# A nanobody against a stress responsive A/B barrel domain

The binder covers two helical stretches and their adjoining loops on the target, a stress responsive A/B barrel domain protein from Pseudomonadota. All structures and binding outcomes here come from computation, not measurement.

Target sequence: MIEHCVFIRFQDDVVPEKCLQLVQAFEDLQGQMDGLVSISAGHNTPFEAKSHGFEYGFIARFTSNKALLAYQADPRHQVLGAALVAHAQGGLDGIFVFDLAHS

Starting nanobody: QVQLVESGGGLVQAGGSLRLSCAASGYTSGIQMVGWFRQAPGKEREGVAAMYFKNGLELYADSVKGRFTISRDKGKNTVYLQMDSLKPEDTATYYCAAFLNSKDVKDPIQWGQGTQVTVSS

Here is the predicted structure of the unmutated complex.
Amino acid sequence: MIEHCVFIRFQDDVVPEKCLQLVQAFEDLQGQMDGLVSISAGHNTPFEAKSHGFEYGFIARFTSNKALLAYQADPRHQVLGAALVAHAQGGLDGIFVFDLAHS
Amino acid sequence: QVQLVESGGGLVQAGGSLRLSCAASGYTSGIQMVGWFRQAPGKEREGVAAMYFKNGLELYADSVKGRFTISRDKGKNTVYLQMDSLKPEDTATYYCAAFLNSKDVKDPIQWGQGTQVTVSS
């Protein structure tokens, strides 16, 4: 199993409603791809103030590396990902990715 | 189940404008999103713009944000890409794609044939 964690530091002029809409759009991929178990999107609950500005994101769960790679190549992911980059501070620098492999 | 036909491509000088059309037929009520993609020779296909039909969310790549506008004519089952302030680097074959629920169809991603856009300096 792989937890594909994607967190975004959005540009200051992107209002919270838009930030949330952009990450929640990824939830529509649920049930559309083999090996994609689930996607959950939301915002940070900033109790510890240690997010470093990455206040929105999603976690996608995959059965395998192969499933994650197929997801990344999917045209739906390509337009969704491009939109994240276009609204992130410093483009790709405002996108944090952590892929947690576990059994 | 969905057939897509792009039109509106052509040759244009830098700074000019073009309007691409993506006309959908068949099972159009099942379309959840339409996207525009482009591929230049020797480069990977990239997502340019898209529209979610359920909430009207518009998505743009950074390279076209502020210059391109996606829109829809629901009555004609047509999605448009208005391309303004065109640059030579916008030169590519442009494709539209319709995204359907995989529960409803065998092939949830339906592609058009493509239309060429060439921007000369």

Numbering is sequential along each chain, with no antibody scheme. Every mutation is in the binder. Each mutant is made from the running best, initially the starting nanobody, and compared with it.

## CDR2, CDR3 and the target's helices

Does changing alanine 50 to glycine and lysine 54 to arginine weaken binding? Yes, it is predicted to. In CDR2, Ala50 rests on the target's Val79 and Lys54 forms a salt bridge with its Asp28. Glycine removes a methyl group and arginine reshapes the charged tip, but the mutant has no reliable pose to show which matters.

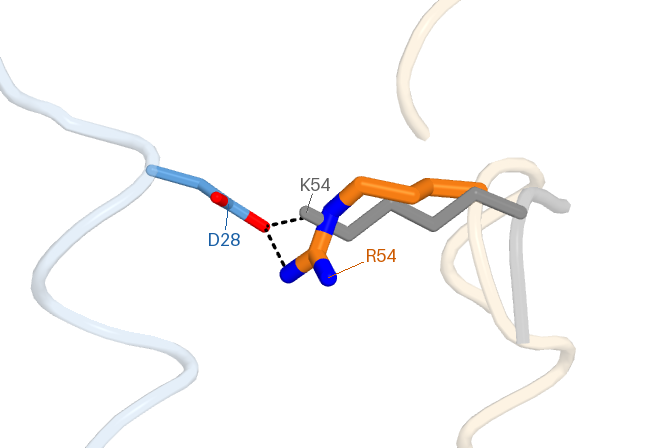
Lysine 54 to arginine beside the target's Asp28, with the old side chain gray, the new one orange and the target blue. In every panel, a dashed line is a polar contact in that particular model; the text goes by what most predictions agree on, which may be fewer bonds.

Should leucine 59 to phenylalanine with leucine 100 to isoleucine go into affinity maturation? No, the pair is predicted to undermine binding badly. Leu59 in CDR2 lies against the target's Leu80 and Ala83, while Leu100 in CDR3 only grazes its Gln32. A rigid ring may not fit where leucine does, though the mutant's placement is too uncertain to tell.

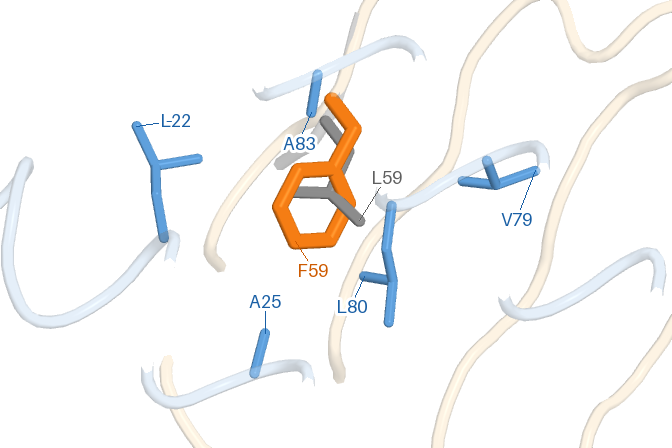
Leucine 59 to phenylalanine near the target's Val79, Leu80 and Ala83.

Is glutamate 58 to aspartate with asparagine 101 to histidine better, worse or a tie? Far worse, by prediction. Glu58 in CDR2 hardly reaches the target's Lys18, but Asn101 in CDR3 hydrogen-bonds to its Gln32. Histidine's bulkier ring could upset that bond, and no dependable complex emerges.

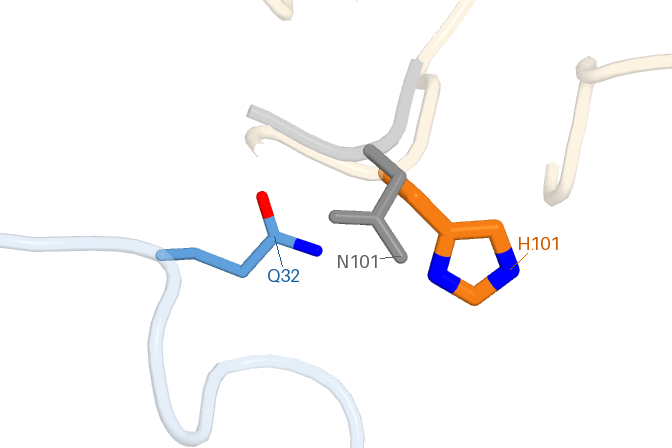
Asparagine 101 to histidine beside the target's Gln32.

Do tyrosine 52 to histidine and phenylalanine 99 to isoleucine make a weaker binder? Yes, the computed binding is weaker. Tyr52 in CDR2 hydrogen-bonds to the backbone of the target's Ala25 and touches that residue, Asp28 and Leu80. Phe99 in CDR3 covers the target's Pro75 and Arg76. Both replacements offer less nonpolar surface, and the pose becomes uncertain.

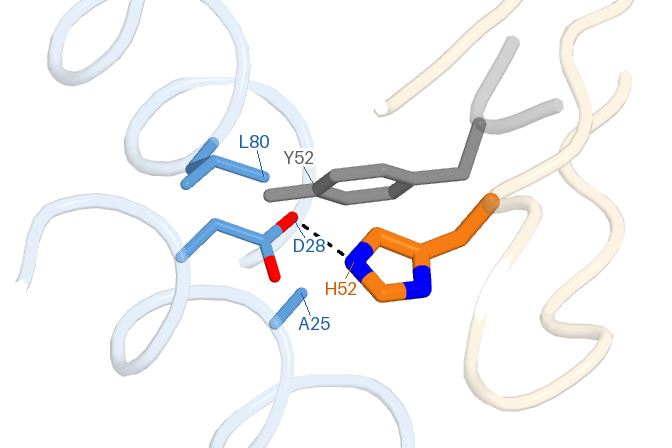
Tyrosine 52 to histidine near the target's Ala25, Asp28 and Leu80.

Are leucine 57 to phenylalanine and isoleucine 109 to leucine worth taking forward? No, expected binding falls sharply. Leu57 in CDR2 meets the target's Gln21, and Ile109 in CDR3 sits against its Pro75 and Arg76. Both positions stay hydrophobic, so shape may be the problem, but the mutant cannot be placed reliably.

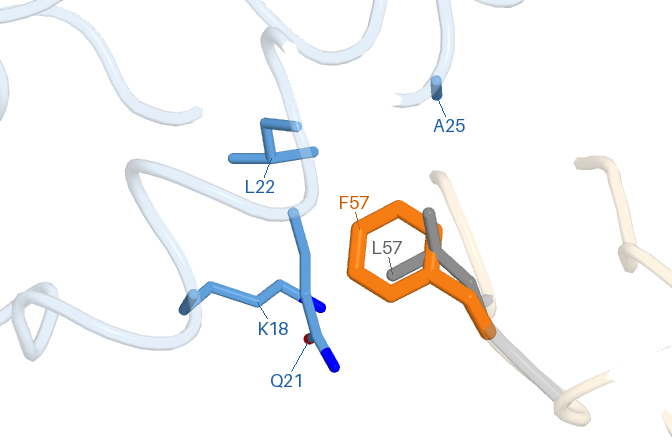
Leucine 57 to phenylalanine, laid onto the earlier pose, near the target's Lys18, Gln21, Leu22 and Ala25.

How does leucine 59 to methionine with asparagine 101 to alanine compare? It is predicted to be much worse. Methionine puts a flexible chain where leucine meets the target's Leu80 and Ala83, and alanine's side chain cannot hydrogen-bond to its Gln32. Either could explain why no convincing pose forms.

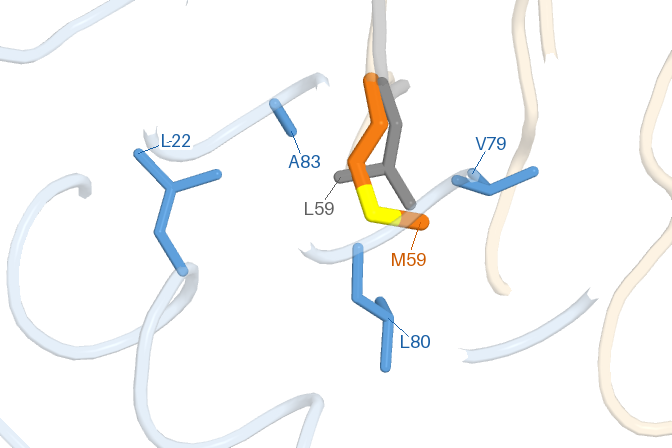
Leucine 59 to methionine near the target's Leu22, Val79, Leu80 and Ala83.

## Around the target's Gln32 loop

Does asparagine 101 to aspartate weaken the binder? No, predicted binding is stronger, and this mutant becomes the running best. Aspartate keeps asparagine's size and the hydrogen bond to the target's Gln32. A charged acceptor may make a better bond, although the contacts themselves show no difference.

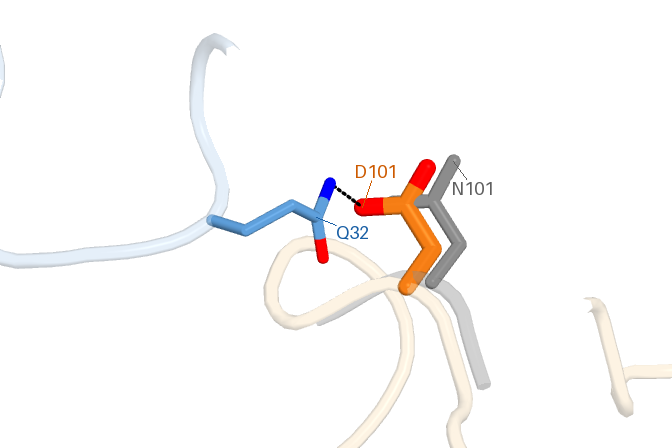
Asparagine 101 to aspartate beside the target's Gln32.

Should methionine 33 to alanine and isoleucine 109 to valine be adopted? No, they are predicted to harm binding greatly. Met33 in CDR1 touches the target's Arg76 and Val79, next to where the binder's Ile109 meets Pro75 and Arg76. Shortening both probably leaves this patch poorly covered, and the model finds no trustworthy arrangement.

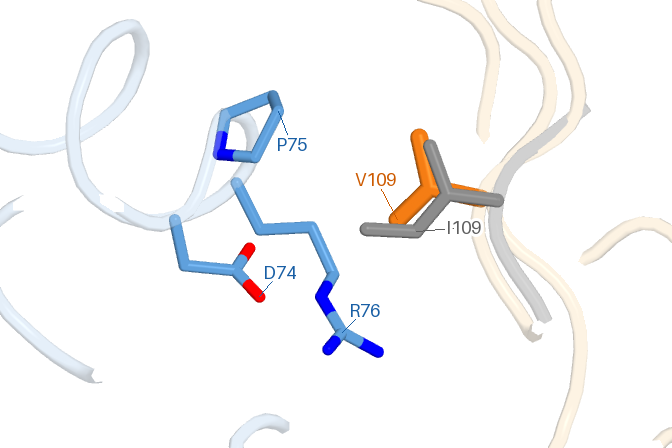
Isoleucine 109 to valine, laid onto the earlier pose, near the target's Asp74, Pro75 and Arg76.

Where does aspartate 101 to proline with serine 102 to tyrosine land? Far below the running best in predicted binding. Both original CDR3 residues hydrogen-bond to the target's Gln32, and Ser102 also bonds to the backbone of its Gly31. Proline constrains the loop and tyrosine adds bulk, so either might disrupt these bonds. The pose is unresolved.

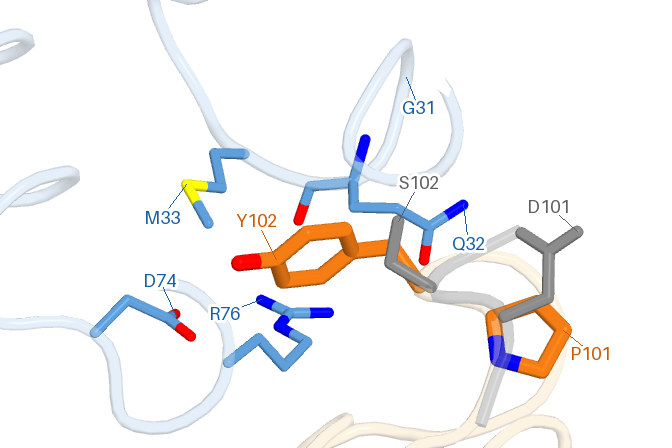
Aspartate 101 to proline and serine 102 to tyrosine, laid onto the earlier pose, near the target's Gly31, Gln32 and Arg76.

Is binding weaker with leucine 57 to threonine and lysine 103 to histidine? Yes, much weaker in the prediction. Lys103 in CDR3 has no lasting contact, whereas Leu57 leans on the target's Gln21. Threonine may be too short to replace it, but without a credible pose this remains a guess.

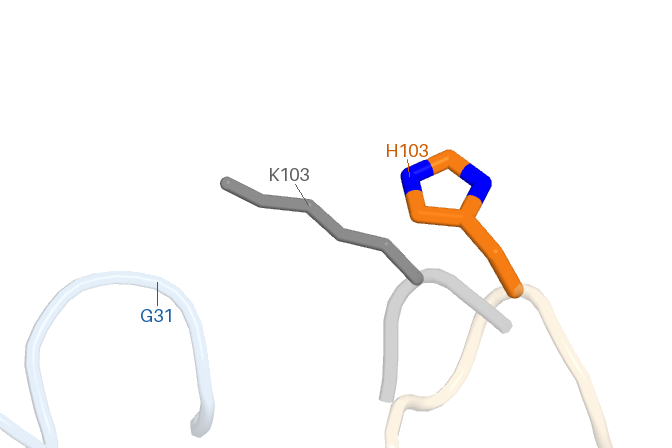
Lysine 103 to histidine, laid onto the earlier pose, near the target's Gly31.

Do glutamine 32 to methionine and leucine 100 to valine belong in the next round? Yes, they are predicted to boost binding, and both join the running best. The binder's Gln32, in CDR1, only brushes the target's Gln32, whereas methionine settles against it. Val100 still skims that target residue and loses leucine's faint touch on Arg76. The new packing may explain the gain, but neither mutation is tested alone.

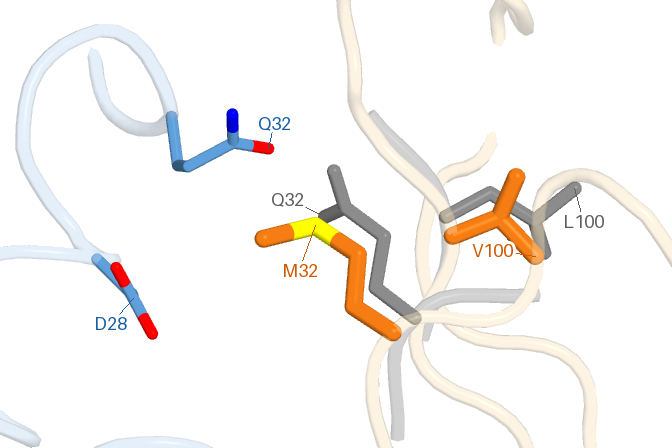
Glutamine 32 to methionine and leucine 100 to valine near the target's Asp28 and Gln32.

Is tyrosine 52 to valine with serine 102 to alanine better, worse or level? Better, as modelled, and both are carried forward. Val52 keeps only the packing on the target's Ala25. Ala102 loses the bond to the target's Gly31 but still binds Gln32 through its own backbone.

The pose shifts. The binder's Met32 and Lys54 now pack against the target's Asp28, and its Asn55 backbone bonds to the target's Gln21. Meanwhile, the binder's Phe37 leaves the target's Pro75 and Val79, and its Ala50 also leaves Val79. Smaller side chains may let the binder settle differently, outweighing the lost contacts.

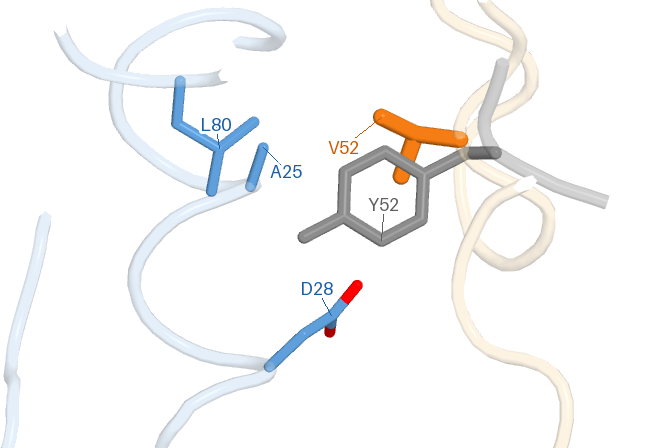
Tyrosine 52 to valine near the target's Ala25, Asp28 and Leu80.

## The rim of the interface

Do glycine 30 to serine and aspartate 104 to tyrosine weaken binding? Yes, according to the prediction. Neither position, in CDR1 and CDR3 respectively, holds a steady contact before or after. The binder's Asp101 even gains packing and a hydrogen bond with the target's Gln32, so the contacts do not explain the decline.

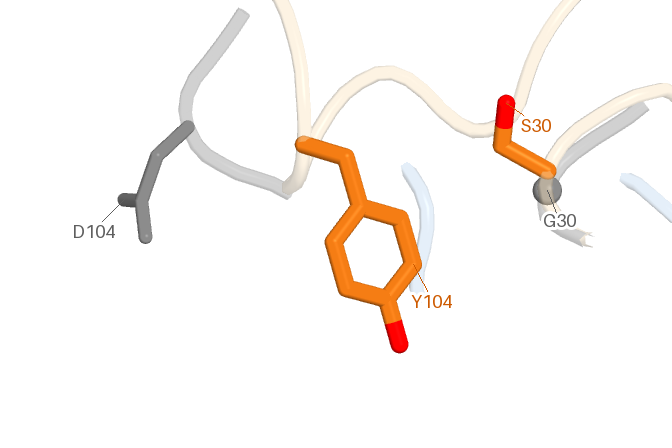
Glycine 30 to serine and aspartate 104 to tyrosine, with no target residue close enough to draw.

Should glycine 56 to aspartate and lysine 106 to aspartate go forward? Yes, expected binding improves, making this the running best. Gly56 in CDR2 just grazes the target's Gln21, and neither Lys106 in CDR3 nor the new aspartates make stable contact.

The pose moves again, restoring the binder's Phe37 to the target's Pro75 and Val79, and its Ala50 to Val79. The binder's Val52 and Asn55 let go of the target's Ala25 and Gln21, respectively. The benefit seems indirect, perhaps through loop shape or added negative charge.

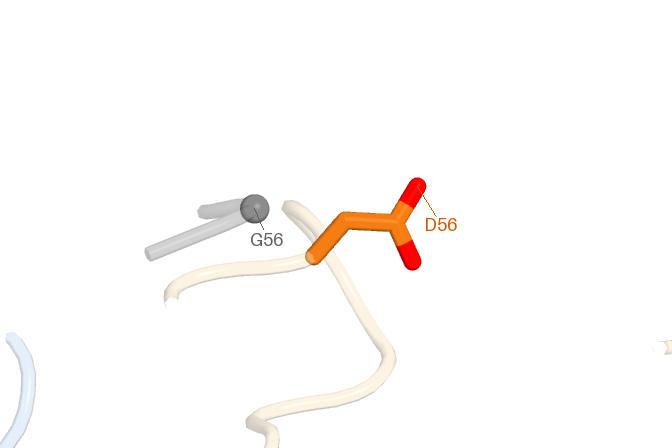
Glycine 56 to aspartate, with no target residue close enough to draw.

## The Pro75 patch and the opposite helix

How does alanine 50 to valine with proline 108 to tyrosine fare? Far worse, by prediction. Val50 still touches the target's Val79. Pro108 in CDR3 scarcely reaches the target's Arg76, while tyrosine spreads over Asp74, Pro75 and Arg76.

The binder shifts, its Met32 gaining the target's Leu29 and Arg76 and its Met33 gaining Leu80. However, its Phe37 loses the target's Pro75 and Val79, and its Leu59 loses Leu80. The extra bulk may pry established contacts apart.

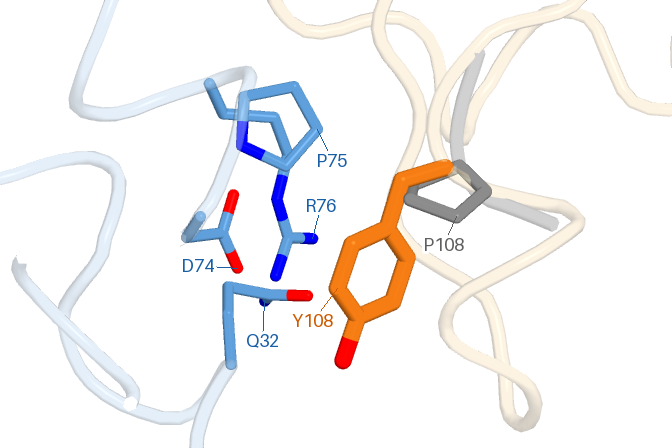
Proline 108 to tyrosine, with the old binder laid onto the new pose, near the target's Asp74, Pro75 and Arg76.

Do leucine 57 to phenylalanine and valine 100 to alanine give a weaker binder? Yes, a much weaker one is predicted. Leu57 by now touches the target's Lys18 and Gln21, and the ring trades Lys18 for Leu22. Ala100, like valine, only skims the target's Gln32, and the binder's Lys54 stops packing against the target's Asp28. Both mutants carrying Phe57 fare very poorly, suggesting a bad fit, though each has a second mutation.

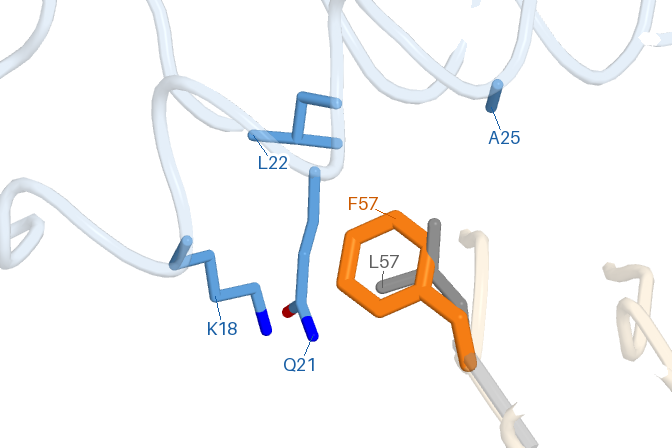
Leucine 57 to phenylalanine near the target's Lys18, Gln21, Leu22 and Ala25.

Should valine 100 to serine and isoleucine 109 to leucine be kept? No, they are predicted to undermine binding. Ser100 keeps the faint contact with the target's Gln32, while Leu109 holds its Pro75 but loses Arg76. The binder's Met33 slides from the target's Val79 to Leu80, and its Lys54 loses packing on Asp28. Isoleucine's branch near the backbone may fit this patch better.

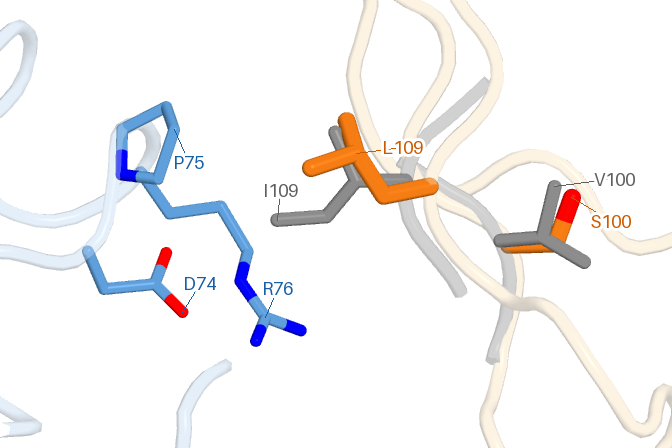
Valine 100 to serine and isoleucine 109 to leucine near the target's Asp74, Pro75 and Arg76.

Is methionine 32 to arginine better, worse or a tie? A predicted tie, so methionine stays. Arginine keeps the packing on the target's Gln32 and adds a hydrogen bond to the backbone of its Asp28. The cost of taking a charged group out of water may cancel that gain.

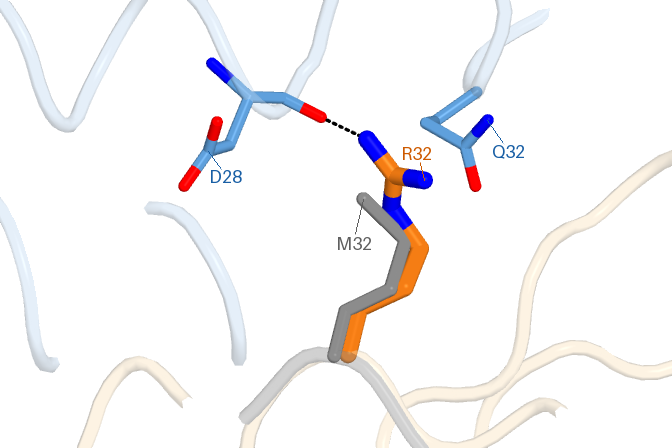
Methionine 32 to arginine near the target's Asp28 and Gln32.

## What the target wants

The overall best carries Met32, Val52, Asp56, Val100, Asp101, Ala102 and Asp106. It is predicted to bind far better than the start, with a confidently modelled interface.

Final nanobody: QVQLVESGGGLVQAGGSLRLSCAASGYTSGIMMVGWFRQAPGKEREGVAAMVFKNDLELYADSVKGRFTISRDKGKNTVYLQMDSLKPEDTATYYCAAFVDAKDVDDPIQWGQGTQVTVSS

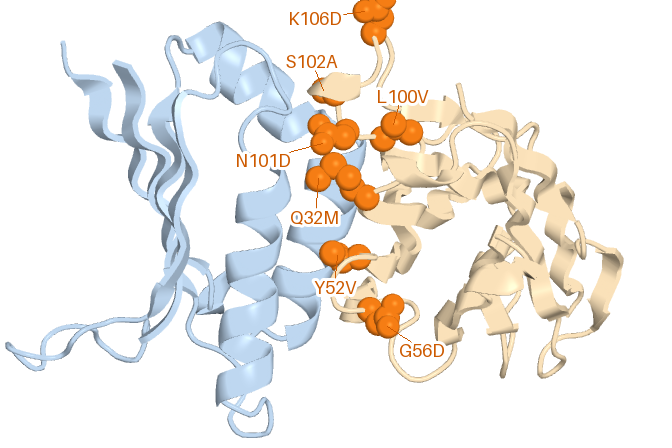
The final complex, with the target pale blue, the binder pale orange and side chains that differ from the start as orange spheres.

The predictions favor close hydrophobic cover of the target's Pro75, Arg76 and Val79, supplied by the binder's Met33, Ala50, Phe99 and Ile109 and its framework residues Phe37 and Trp111. They favor leucines at binder positions 57 and 59, the first against the target's Lys18 and Gln21, the second against Leu80 and Ala83. At the edge, the binder's Asp62 and Lys65 meet the target's Ala86.

On the polar side, the favored design pairs its Lys54 with the target's Asp28. It surrounds the target's Gln32 with a long side chain at binder position 32, a hydrogen-bonding aspartate at 101 and the backbone of a small residue at 102. Valines at 52 and 100 and aspartates at 56 and 106 accompany predicted gains without steady contacts of their own.

The predictions argue against aromatic rings at binder positions 57, 59, 102 and 108, against trimming Met33 or replacing Ile109, and against giving up the side-chain hydrogen bond at 101. These warnings all come from paired mutations, so each is tentative for any single residue.